A small, folded protein often gives an antibody little to hold. This one offers a shallow face where a greasy patch on its strands lies beside loops rich in acidic side chains and exposed backbone. A binder has to bury oil against oil while also answering charge and hydrogen-bonding groups, all within one small footprint.

The target is the bacterial sulfur carrier protein ThiS, a small protein that carries sulfur for thiamine synthesis. The binder is an antibody Fv, a heavy-chain and a light-chain variable domain. Structures and binding verdicts alike are computed: a structure prediction model judges each interface, and nothing here is measured. Residues are numbered sequentially along each chain, not by an antibody scheme.

Target sequence: MIRVNDKFTVRWRPGMTIRDLLNELKFTFPRLVIAVNGEVIPRDDWETYELQDGDEVKVIHMTAGG
Starting design, the first running best: VH: QVQLVQSGAEVKKPGSSVKVSCKASGGSILVNPISWVRQAPGQGLEWMGWIALFFDQRNYAQKFQGRVIITADESSNTAYMELNSLKSEDTAVYYCAKHFTIRSSPSSKRAVHPLLIWGQGTMVTVSS VL: DIVLTQTPLSLPVSLGDQASISCRSSQSLVDDDGNTVLHWYLQKPGQSPKLLIYKASNRASGVPDRFSGSGSGTDFTLKISRVEAEDLGVYFCSQNLEDNVFTFGAGTKLELK

The two are predicted to dock like this:
């Protein structure tokens, strides 16, 4: 299970990437910041960064200006 | 895909300073850590430092500590490297490079950051 | 600082040859989790460096499978199974075992005989 924003969990599977997680959550906002276990993972790396069971993910939606 | 475009070549006198810019497109520098690496003519690569703007963190190679200032401006999506007290030995091509962030190992919570996307380079010549 | 020593410094080849480039580290590049933090870059003439191999053996996106990396601890090898003209240039190994600290080997120039 992957914990998201300290609020809910998403079912983990082998090979699951950050992009897969965002697709399951249907997050399409252009100004998202993703941190995995306190490490910010840039958008370019979401396709290749594989999540593991027990990961803690923070999804931060940045509004206009910042 | 992030792309990095650097400012043009510069000729400087000893004792002066240079500030090289690195404009990103296709992604925000807020969340993309940027390193600076230089290469003297006919020589190898030398890492100078990096900036992680989201955490307001910077780290400099000990050789450049006190002479290099690495900054970034989110509104212009541009990183900067300023090198002070220039000497002829500072003649080099200066690159900015974006890190590629991957998990250190399947069981690790840490990441590793090899350099993936490089700017085109900026030639800085220091001569009298 | 961790010192990386590459051998040879120059490697003349014919197209189609197998090539092998060595990188030796002054200390182990294996982190606390058993992961090796050594990377390989190619700089073609007149171009910026490009990432080839990360974590000793993983090919970066778009890198042909004729490139392979191996090794652990202090001794690392980059192999090219069949050299092509586009493979010519200078190869650098690099490490960042300690977060926020990078060093590079001096480079190995792969060039035609």
């Amino acid at each position: 299970m992957i914990r998201v924003n300290d609020k809910f969990t998403v079912r983990w599977r082998p090979g699951m990437t950050i992009r897969d997680l965002l697709n399951e959550l249907k997050f399409t906002f252009p100004r998202l910041v993703i941190a995995v276990n306190g490490e910010v993972i840039p958008r370019d790396d979401w396709e290749t960064y594989e999540l593991q069971d027990g990961d803690e993910v923070k999804v931060i939606h940045m509004t206009a200006g910042g | 895909q992030v792309q990095l475009v650097q400012s043009g070549a510069e000729v400087k006198k000893p004792g002066s300073s240079v500030k090289v810019s690195c404009k990103a497109s296709g992604g925000s520098i807020l969340v993309n850590p940027i390193s600076w690496v230089r290469q003297a003519p006919g020589q190898g690569l030398e890492w100078m430092g990096w900036i992680a703007l989201f955490f307001d963190q910077r780290n400099y190679a000990q050789k450049f500590q006190g002479r290099v200032i690495i900054t970034a401006d989110e509104s212009s999506n541009t990183a900067y490297m300023e090198l002070n007290s220039l000497k002829s030995e500072d003649t080099a091509v200066y690159y900015c490079a974006k890190h590629f962030t991957i998990r250190s190992s399947p069981s690790s919570k840490r990441a590793v950051h090899p350099l993936l996307i490089w700017g085109q380079g900026t030639m800085v010549t220091v001569s009298s | 600082d961790i010192v990386l020593t590459q051998t040879p410094l120059s490697l003349p080849v014919s197209l189609g040859d197998q090539a092998s480039i060595s990188c030796r580290s002054s200390q182990s590049l294996v982190d606390d989790d058993g992961n090796t933090v050594l990377h390989w870059y190619l700089q073609k003439p007149g171009q910026s460096p490009k990432l080839l191999i990360y974590k000793a053996s993983n090919r970066a996106s778009g890198v042909p499978d004729r490139f392979s990396g191996s090794g652990s601890g202090t001794d690392f090898t980059l192999k090219i199974s069949r050299v092509e003209a586009e493979d010519l240039g200078v190869y650098f190994c690099s490490q960042n075992l300690e977060d926020n600290v990078f060093t590079f080997g001096a480079g190995t120039k792969l060039e035609l005989k």

Say whether heavy-chain P106M hurts or helps the binder's binding to the target. Pro106 sits in CDR-H3. The starting design has no dependable modelled pose, so its contacts are unknown.

Result: It hurts, by prediction. Met106 has no reliable pose either, so the contacts cannot explain the drop. The starting design remains the running best.

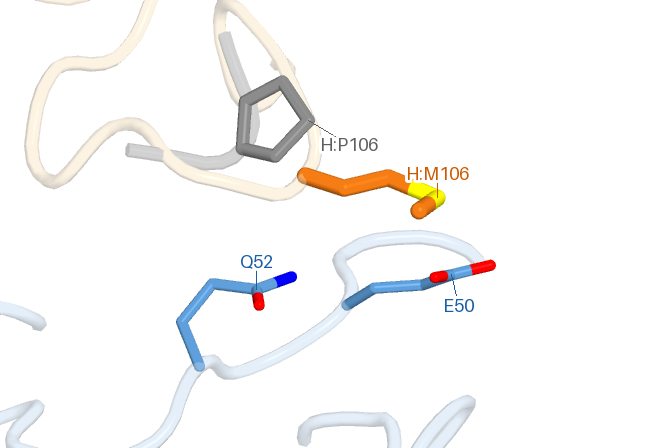
Close-up of heavy-chain P106M, old side chain gray and new one orange, with target residues Glu50 and Gln52 in blue. Each close-up shows one of several predicted models, with close polar atoms joined by dashes; the text goes by what most predictions agree on, which may be fewer bonds.

Does the mutant with heavy-chain F55K and F100K bind the target more tightly than the running best does? Phe55 is in CDR-H2 and Phe100 in CDR-H3; neither has a trustworthy contact before the change.

Result: Yes, far more tightly, as predicted. A dependable pose now appears. The side chain of Lys55 hydrogen-bonds to the backbone of the target's Gly38 and lies against Val40, while Lys100 forms a salt bridge with Asp45. Positive charge probably suits this acidic surface better than two exposed aromatics, though the two substitutions are not separated. Both carry forward in the new running best.

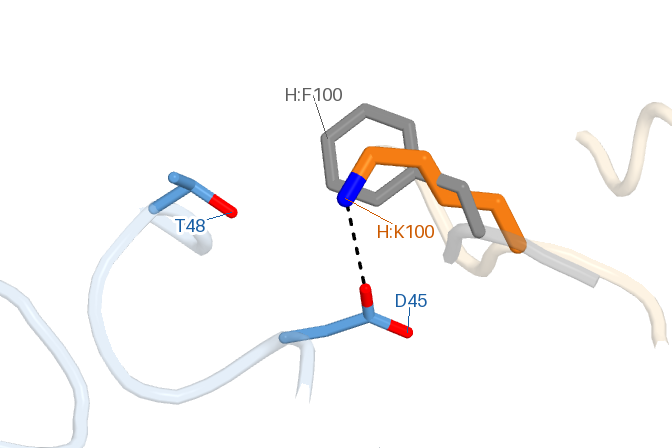
Close-up of heavy-chain F100K, with target residues Asp45 and Thr48 drawn.

State how the heavy-chain A111H substitution alters the interaction between binder and target. Ala111, in CDR-H3, rests against the target's Glu39.

Result: The interaction is predicted to stay essentially unaltered. His111 keeps Glu39 and adds packing and a hydrogen bond with Tyr49. Meanwhile Thr101 loses its backbone hydrogen bond to Asp45, and Arg103 trades its bond to the Glu50 backbone for one to Tyr49. Gains and losses may simply cancel. The running best stands.

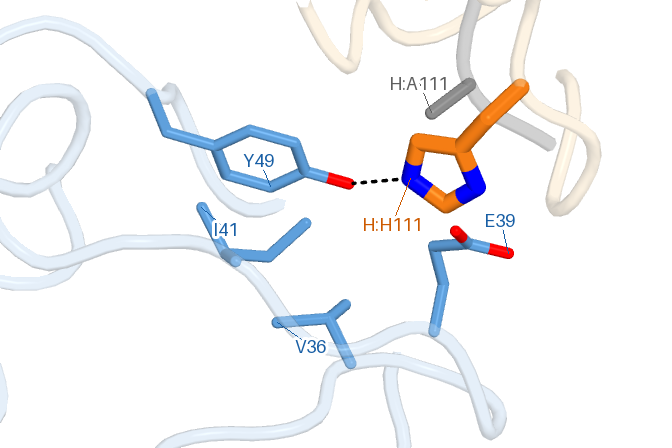
Close-up of heavy-chain A111H, with target residues Val36, Glu39, Ile41 and Tyr49 drawn.

Does heavy-chain R103L weaken the interaction between binder and target? Arg103, in CDR-H3, lies along the target's Tyr49 and Gln52, hydrogen-bonds to the backbone of Glu50, and forms a salt bridge with Asp55.

Result: Yes, it is predicted to weaken it severely. The mutant has no dependable pose. Leucine is similar in bulk to part of arginine but has no charge for Asp55 and no polar group for Glu50, which is the likely problem. The substitution is dropped.

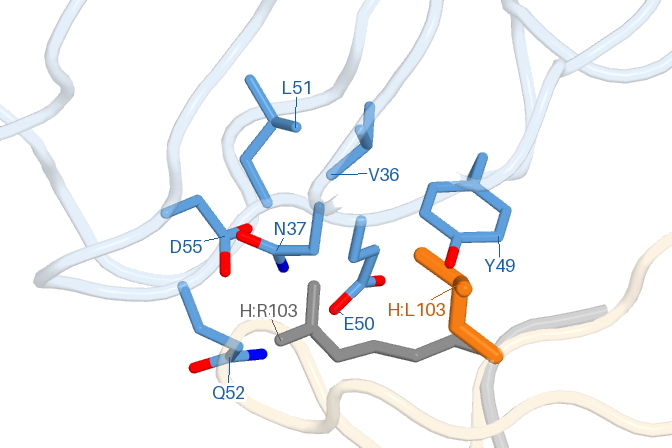
Close-up of heavy-chain R103L laid onto the earlier design's pose, with target residues Val36, Asn37, Tyr49, Glu50, Leu51, Gln52 and Asp55 drawn.

Do four heavy-chain substitutions together, F54V, K109Y, R110E and H113Y, hurt or help binding to the target? Phe54, in CDR-H2, fills the patch formed by the target's Val33, Val40 and Ile60. The others are in CDR-H3: Lys109 lies against Asn37, Arg110 grazes Glu39 and Tyr49, and His113 just reaches Glu39.

Result: They hurt, and badly, in the model's estimate. No reliable pose survives, so no single change can be blamed. Shrinking Phe54 to valine, which leaves less surface to cover the greasy patch, may contribute. The running best is unchanged.

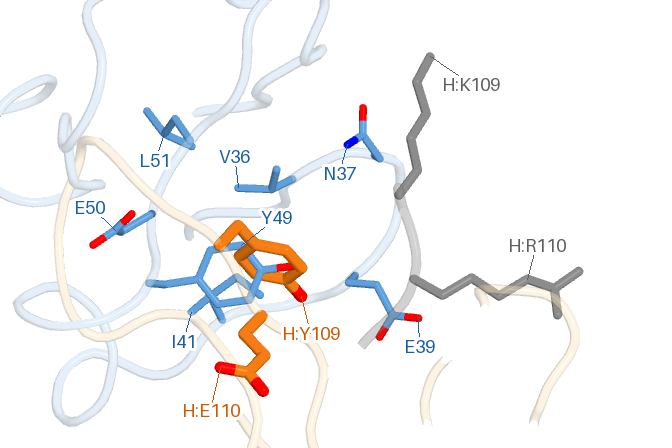
Close-up of heavy-chain K109Y and R110E laid onto the earlier design's pose, with target residues Val36, Asn37, Glu39, Ile41, Tyr49, Glu50 and Leu51 drawn.

Does the heavy-chain T101V mutant bind the target more tightly than the running best does? Thr101, in CDR-H3, makes a backbone hydrogen bond to the target's Asp45, with no notable side-chain contact.

Result: Yes, more tightly, by prediction. Val101 keeps that backbone bond and now rests against Pro42. Swapping a polar hydroxyl for a purely greasy side chain plausibly suits this spot. T101V joins the running best.

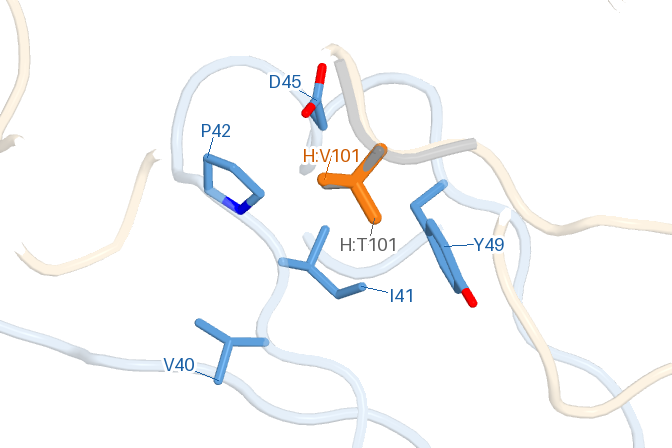
Close-up of heavy-chain T101V, with target residues Val40, Ile41, Pro42, Asp45 and Tyr49 drawn.

State how heavy-chain F54M and I102L, made together, alter the interaction between binder and target. Phe54 covers the target's Val33, Val40 and Ile60; Ile102, in CDR-H3, only brushes Tyr49.

Result: The interaction is expected to be diminished. Met54 keeps Val33 but loses Val40 and Ile60. Leu102 touches Thr48 and Tyr49 lightly, and Lys100 gains a hydrogen bond to Thr48. The lost hydrophobic cover at position 54 is the likelier cause, though the pair is not separated. Neither change is kept.

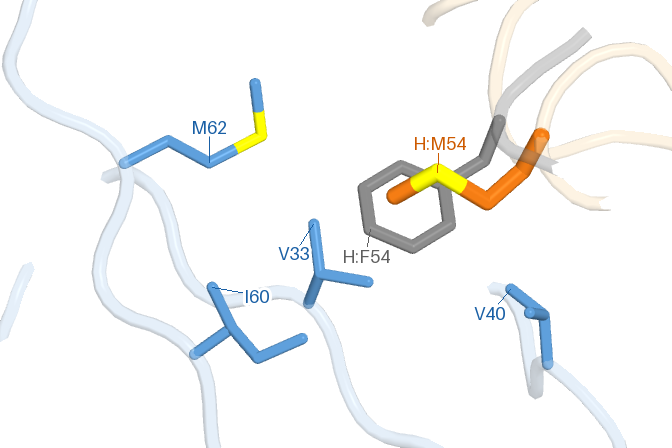
Close-up of heavy-chain F54M, with target residues Val33, Val40, Ile60 and Met62 drawn.

Do heavy-chain P106S and K109R, both in CDR-H3, weaken the interaction between binder and target? Pro106 makes marginal contact with the target's Gln52, and Lys109 lies against Asn37.

Result: No, the interaction is predicted to be essentially unaffected. Ser106 sits more closely on Gln52. Arg109 hydrogen-bonds to Asn37 and the Gly54 backbone and forms a salt bridge with Glu56. Why these extra contacts bring no gain is not evident from the model. The running best stays.

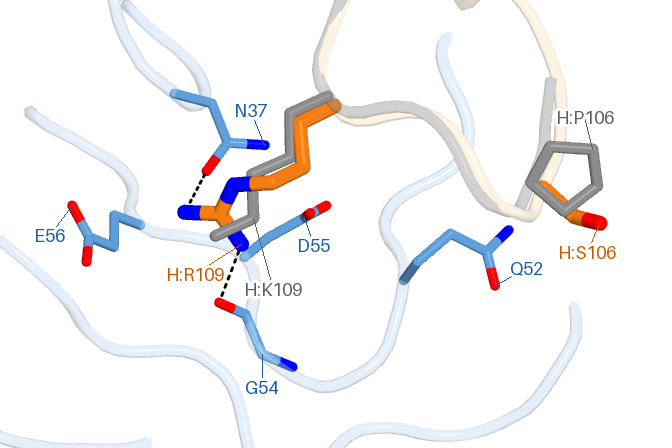
Close-up of heavy-chain K109R and P106S, with target residues Asn37, Gln52, Gly54, Asp55 and Glu56 drawn.

Say whether heavy-chain K100S with R103N hurts or helps binding to the target. Lys100 has its salt bridge with the target's Asp45; Arg103 has its contacts with Tyr49, Glu50, Gln52 and Asp55.

Result: It hurts, with a large predicted loss. Ser100 keeps only a hydrogen bond to Asp45, and Asn103 keeps only Tyr49, though Ser105 gains a backbone hydrogen bond to Gln52. Two positive charges leave an acidic surface at once, a reasonable explanation that does not apportion blame. Both substitutions are discarded.

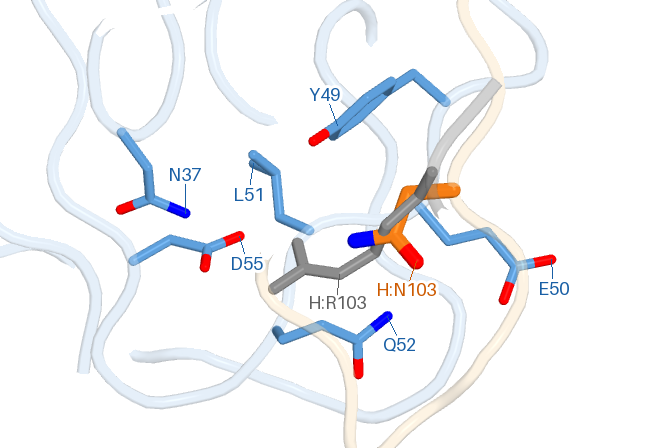
Close-up of heavy-chain R103N, with target residues Asn37, Tyr49, Glu50, Leu51, Gln52 and Asp55 drawn.

Does a mutant with heavy-chain A52L, V101I, S107N and A111G bind the target more tightly than the running best does? Ala52, in CDR-H2, and Ser107, in CDR-H3, have no lasting contact. Val101 rests against the target's Pro42, and Ala111 against Glu39.

Result: Yes, more tightly, the prediction says. Leu52 reaches Val40; Ile101 spans Ile41, Pro42 and Tyr49 and keeps its backbone bond to Asp45; Gly111 makes a backbone hydrogen bond to Glu39. Asn107 still lacks a lasting contact. Elsewhere, Val31 meets Pro42 and Lys100 bonds to Thr48. Added greasy surface may help, but the four are not separated. All four carry forward.

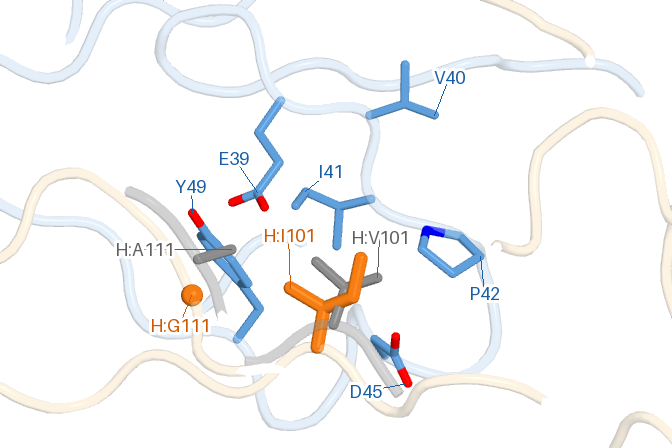
Close-up of heavy-chain V101I and A111G, with target residues Glu39, Val40, Ile41, Pro42, Asp45 and Tyr49 drawn.

State how the heavy-chain P33H substitution alters the interaction between binder and target. Pro33, in CDR-H1, has no lasting contact with the target.

Result: It is predicted to leave the interaction much as it was. His33 makes no lasting contact either. Val2 gains packing on Asp44 while Leu52 loses Val40, a shift too small to interpret. The running best is retained.

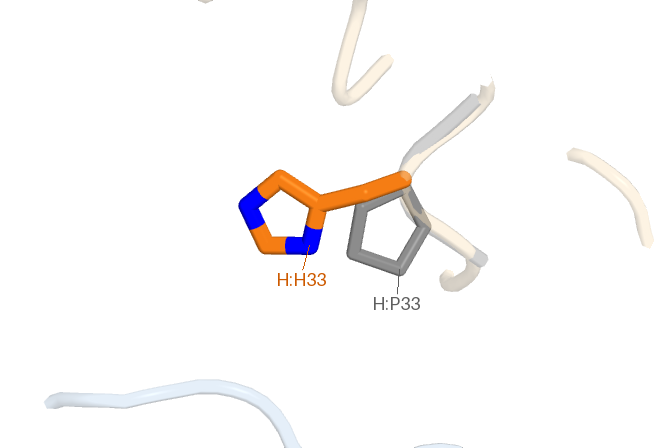
Close-up of heavy-chain P33H, with no target residue close enough to be drawn.

Do heavy-chain N32D and H99I together weaken the interaction between binder and target? Asn32, in CDR-H1, lies against the target's Pro42; His99, in CDR-H3, makes slight contact with Asp45.

Result: Yes, the computed interaction weakens greatly. Asp32 still meets Pro42, but Ile99 has no lasting contact. Lys98 loses its salt bridge with Asp45, Val2 exchanges a backbone hydrogen bond to Asp44 for packing, and Leu52 leaves Val40. The lost charge pairing probably matters, whichever substitution causes it. Neither is kept.

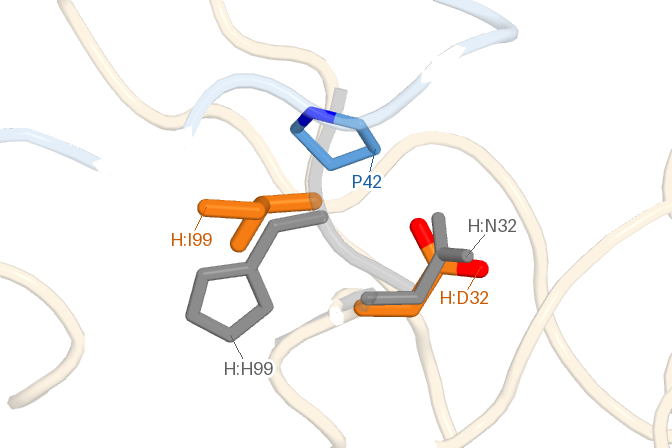
Close-up of heavy-chain N32D and H99I, with target residue Pro42 drawn.

Does heavy-chain R103G hurt or help binding to the target? Arg103 still spans the target's Tyr49 and Gln52 and pairs with Asp55, and its hydrogen bond to Glu50 now runs backbone to backbone.

Result: It hurts, by the model's reckoning. Gly103 has only faint contact with Tyr49 and Glu50. Without a side chain, it can offer neither charge nor surface. Arg103 remains in the running best.

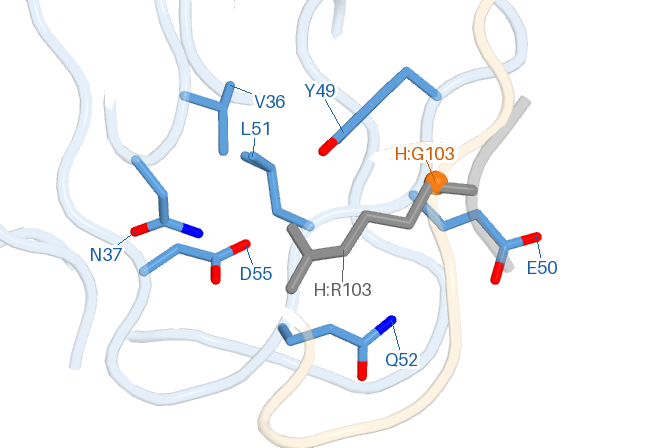
Close-up of heavy-chain R103G, with target residues Val36, Asn37, Tyr49, Glu50, Leu51, Gln52 and Asp55 drawn.

Does the heavy-chain P114I mutant bind the target more tightly than the running best does? Pro114, late in CDR-H3, has no lasting contact with the target.

Result: Yes, more tightly, as predicted. Yet Ile114 makes no lasting contact, and Leu52 loses Val40, so the contacts do not explain the gain. P114I enters the running best.

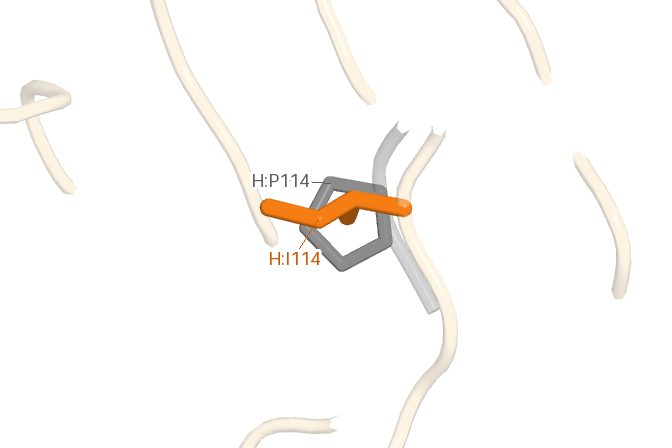
Close-up of heavy-chain P114I, with no target residue close enough to be drawn.

State how heavy-chain N32L, P33H, S104N and R110F, made together, alter the interaction between binder and target. Asn32 lies against the target's Pro42; Pro33 and Ser104, the latter in CDR-H3, have no lasting contact; Arg110 skims Glu39 and Tyr49.

Result: The interaction is predicted to be enhanced. Leu32 stays on Pro42, Phe110 settles on Asn37, and His33 and Asn104 lightly meet Val40 and Glu50. Leu52 regains Val40, Asn107 makes a backbone hydrogen bond to Gln52, and Lys109 packs against Asn37, while Ile101 gives up Pro42. Greater hydrophobic surface may contribute, but no substitution can claim the credit. All four are adopted.

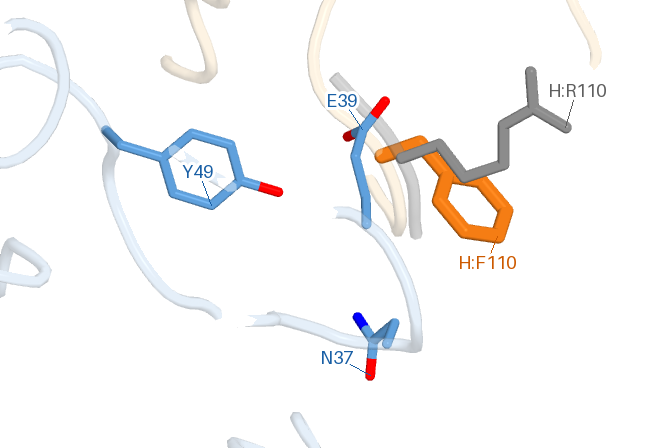
Close-up of heavy-chain R110F, with target residues Asn37, Glu39 and Tyr49 drawn.

This last running best is the overall best, predicted to bind far better than the starting design, with a confident modelled interface: VH: QVQLVQSGAEVKKPGSSVKVSCKASGGSILVLHISWVRQAPGQGLEWMGWILLFKDQRNYAQKFQGRVIITADESSNTAYMELNSLKSEDTAVYYCAKHKIIRNSPNSKFGVHILLIWGQGTMVTVSS VL: DIVLTQTPLSLPVSLGDQASISCRSSQSLVDDDGNTVLHWYLQKPGQSPKLLIYKASNRASGVPDRFSGSGSGTDFTLKISRVEAEDLGVYFCSQNLEDNVFTFGAGTKLELK

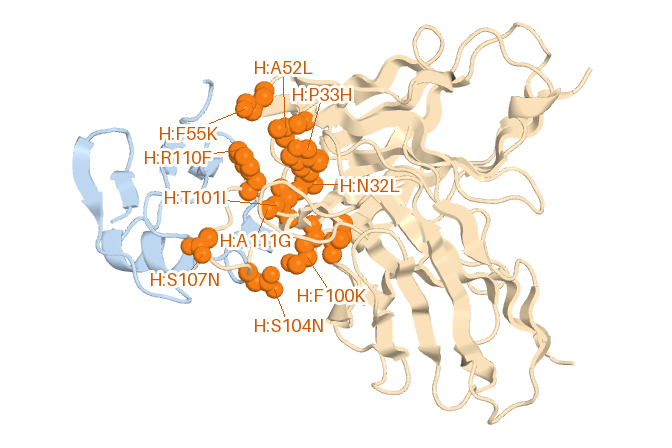
The whole final complex, target pale blue and binder pale orange, with side chains that differ from the start shown as orange spheres.

What does this target want from a binder? The predictions favor a heavy-chain interface that pairs positive charge with greasy cover. Arg103 is the best-supported position: leucine and glycine each lose ground there alone, and asparagine does so alongside K100S. It needs a long, positive side chain for Asp55, with reach across Tyr49 and Gln52. Lys98 and Lys100 face Asp45, and Lys55 reaches the Gly38 backbone; these also appear to suit positive side chains, though no variant isolates them.

Position 101 favors a greasy, branched side chain: valine improves on threonine by itself, and isoleucine arrives within a favorable group. Phe54 seems to want its aromatic bulk over Val33, Val40 and Ile60, since both smaller valine and flexible methionine appear in weaker mutants, always with other changes. Leu32 and Leu52 add hydrophobic surface near Pro42 and Val40, with their individual worth unproven.

The predictions advise against removing positive charge opposite the acidic loops or thinning the cover over the greasy patch. They also counsel caution: added contacts, as with Arg109, need not improve binding, and a helpful change, as at position 114, need not touch the target.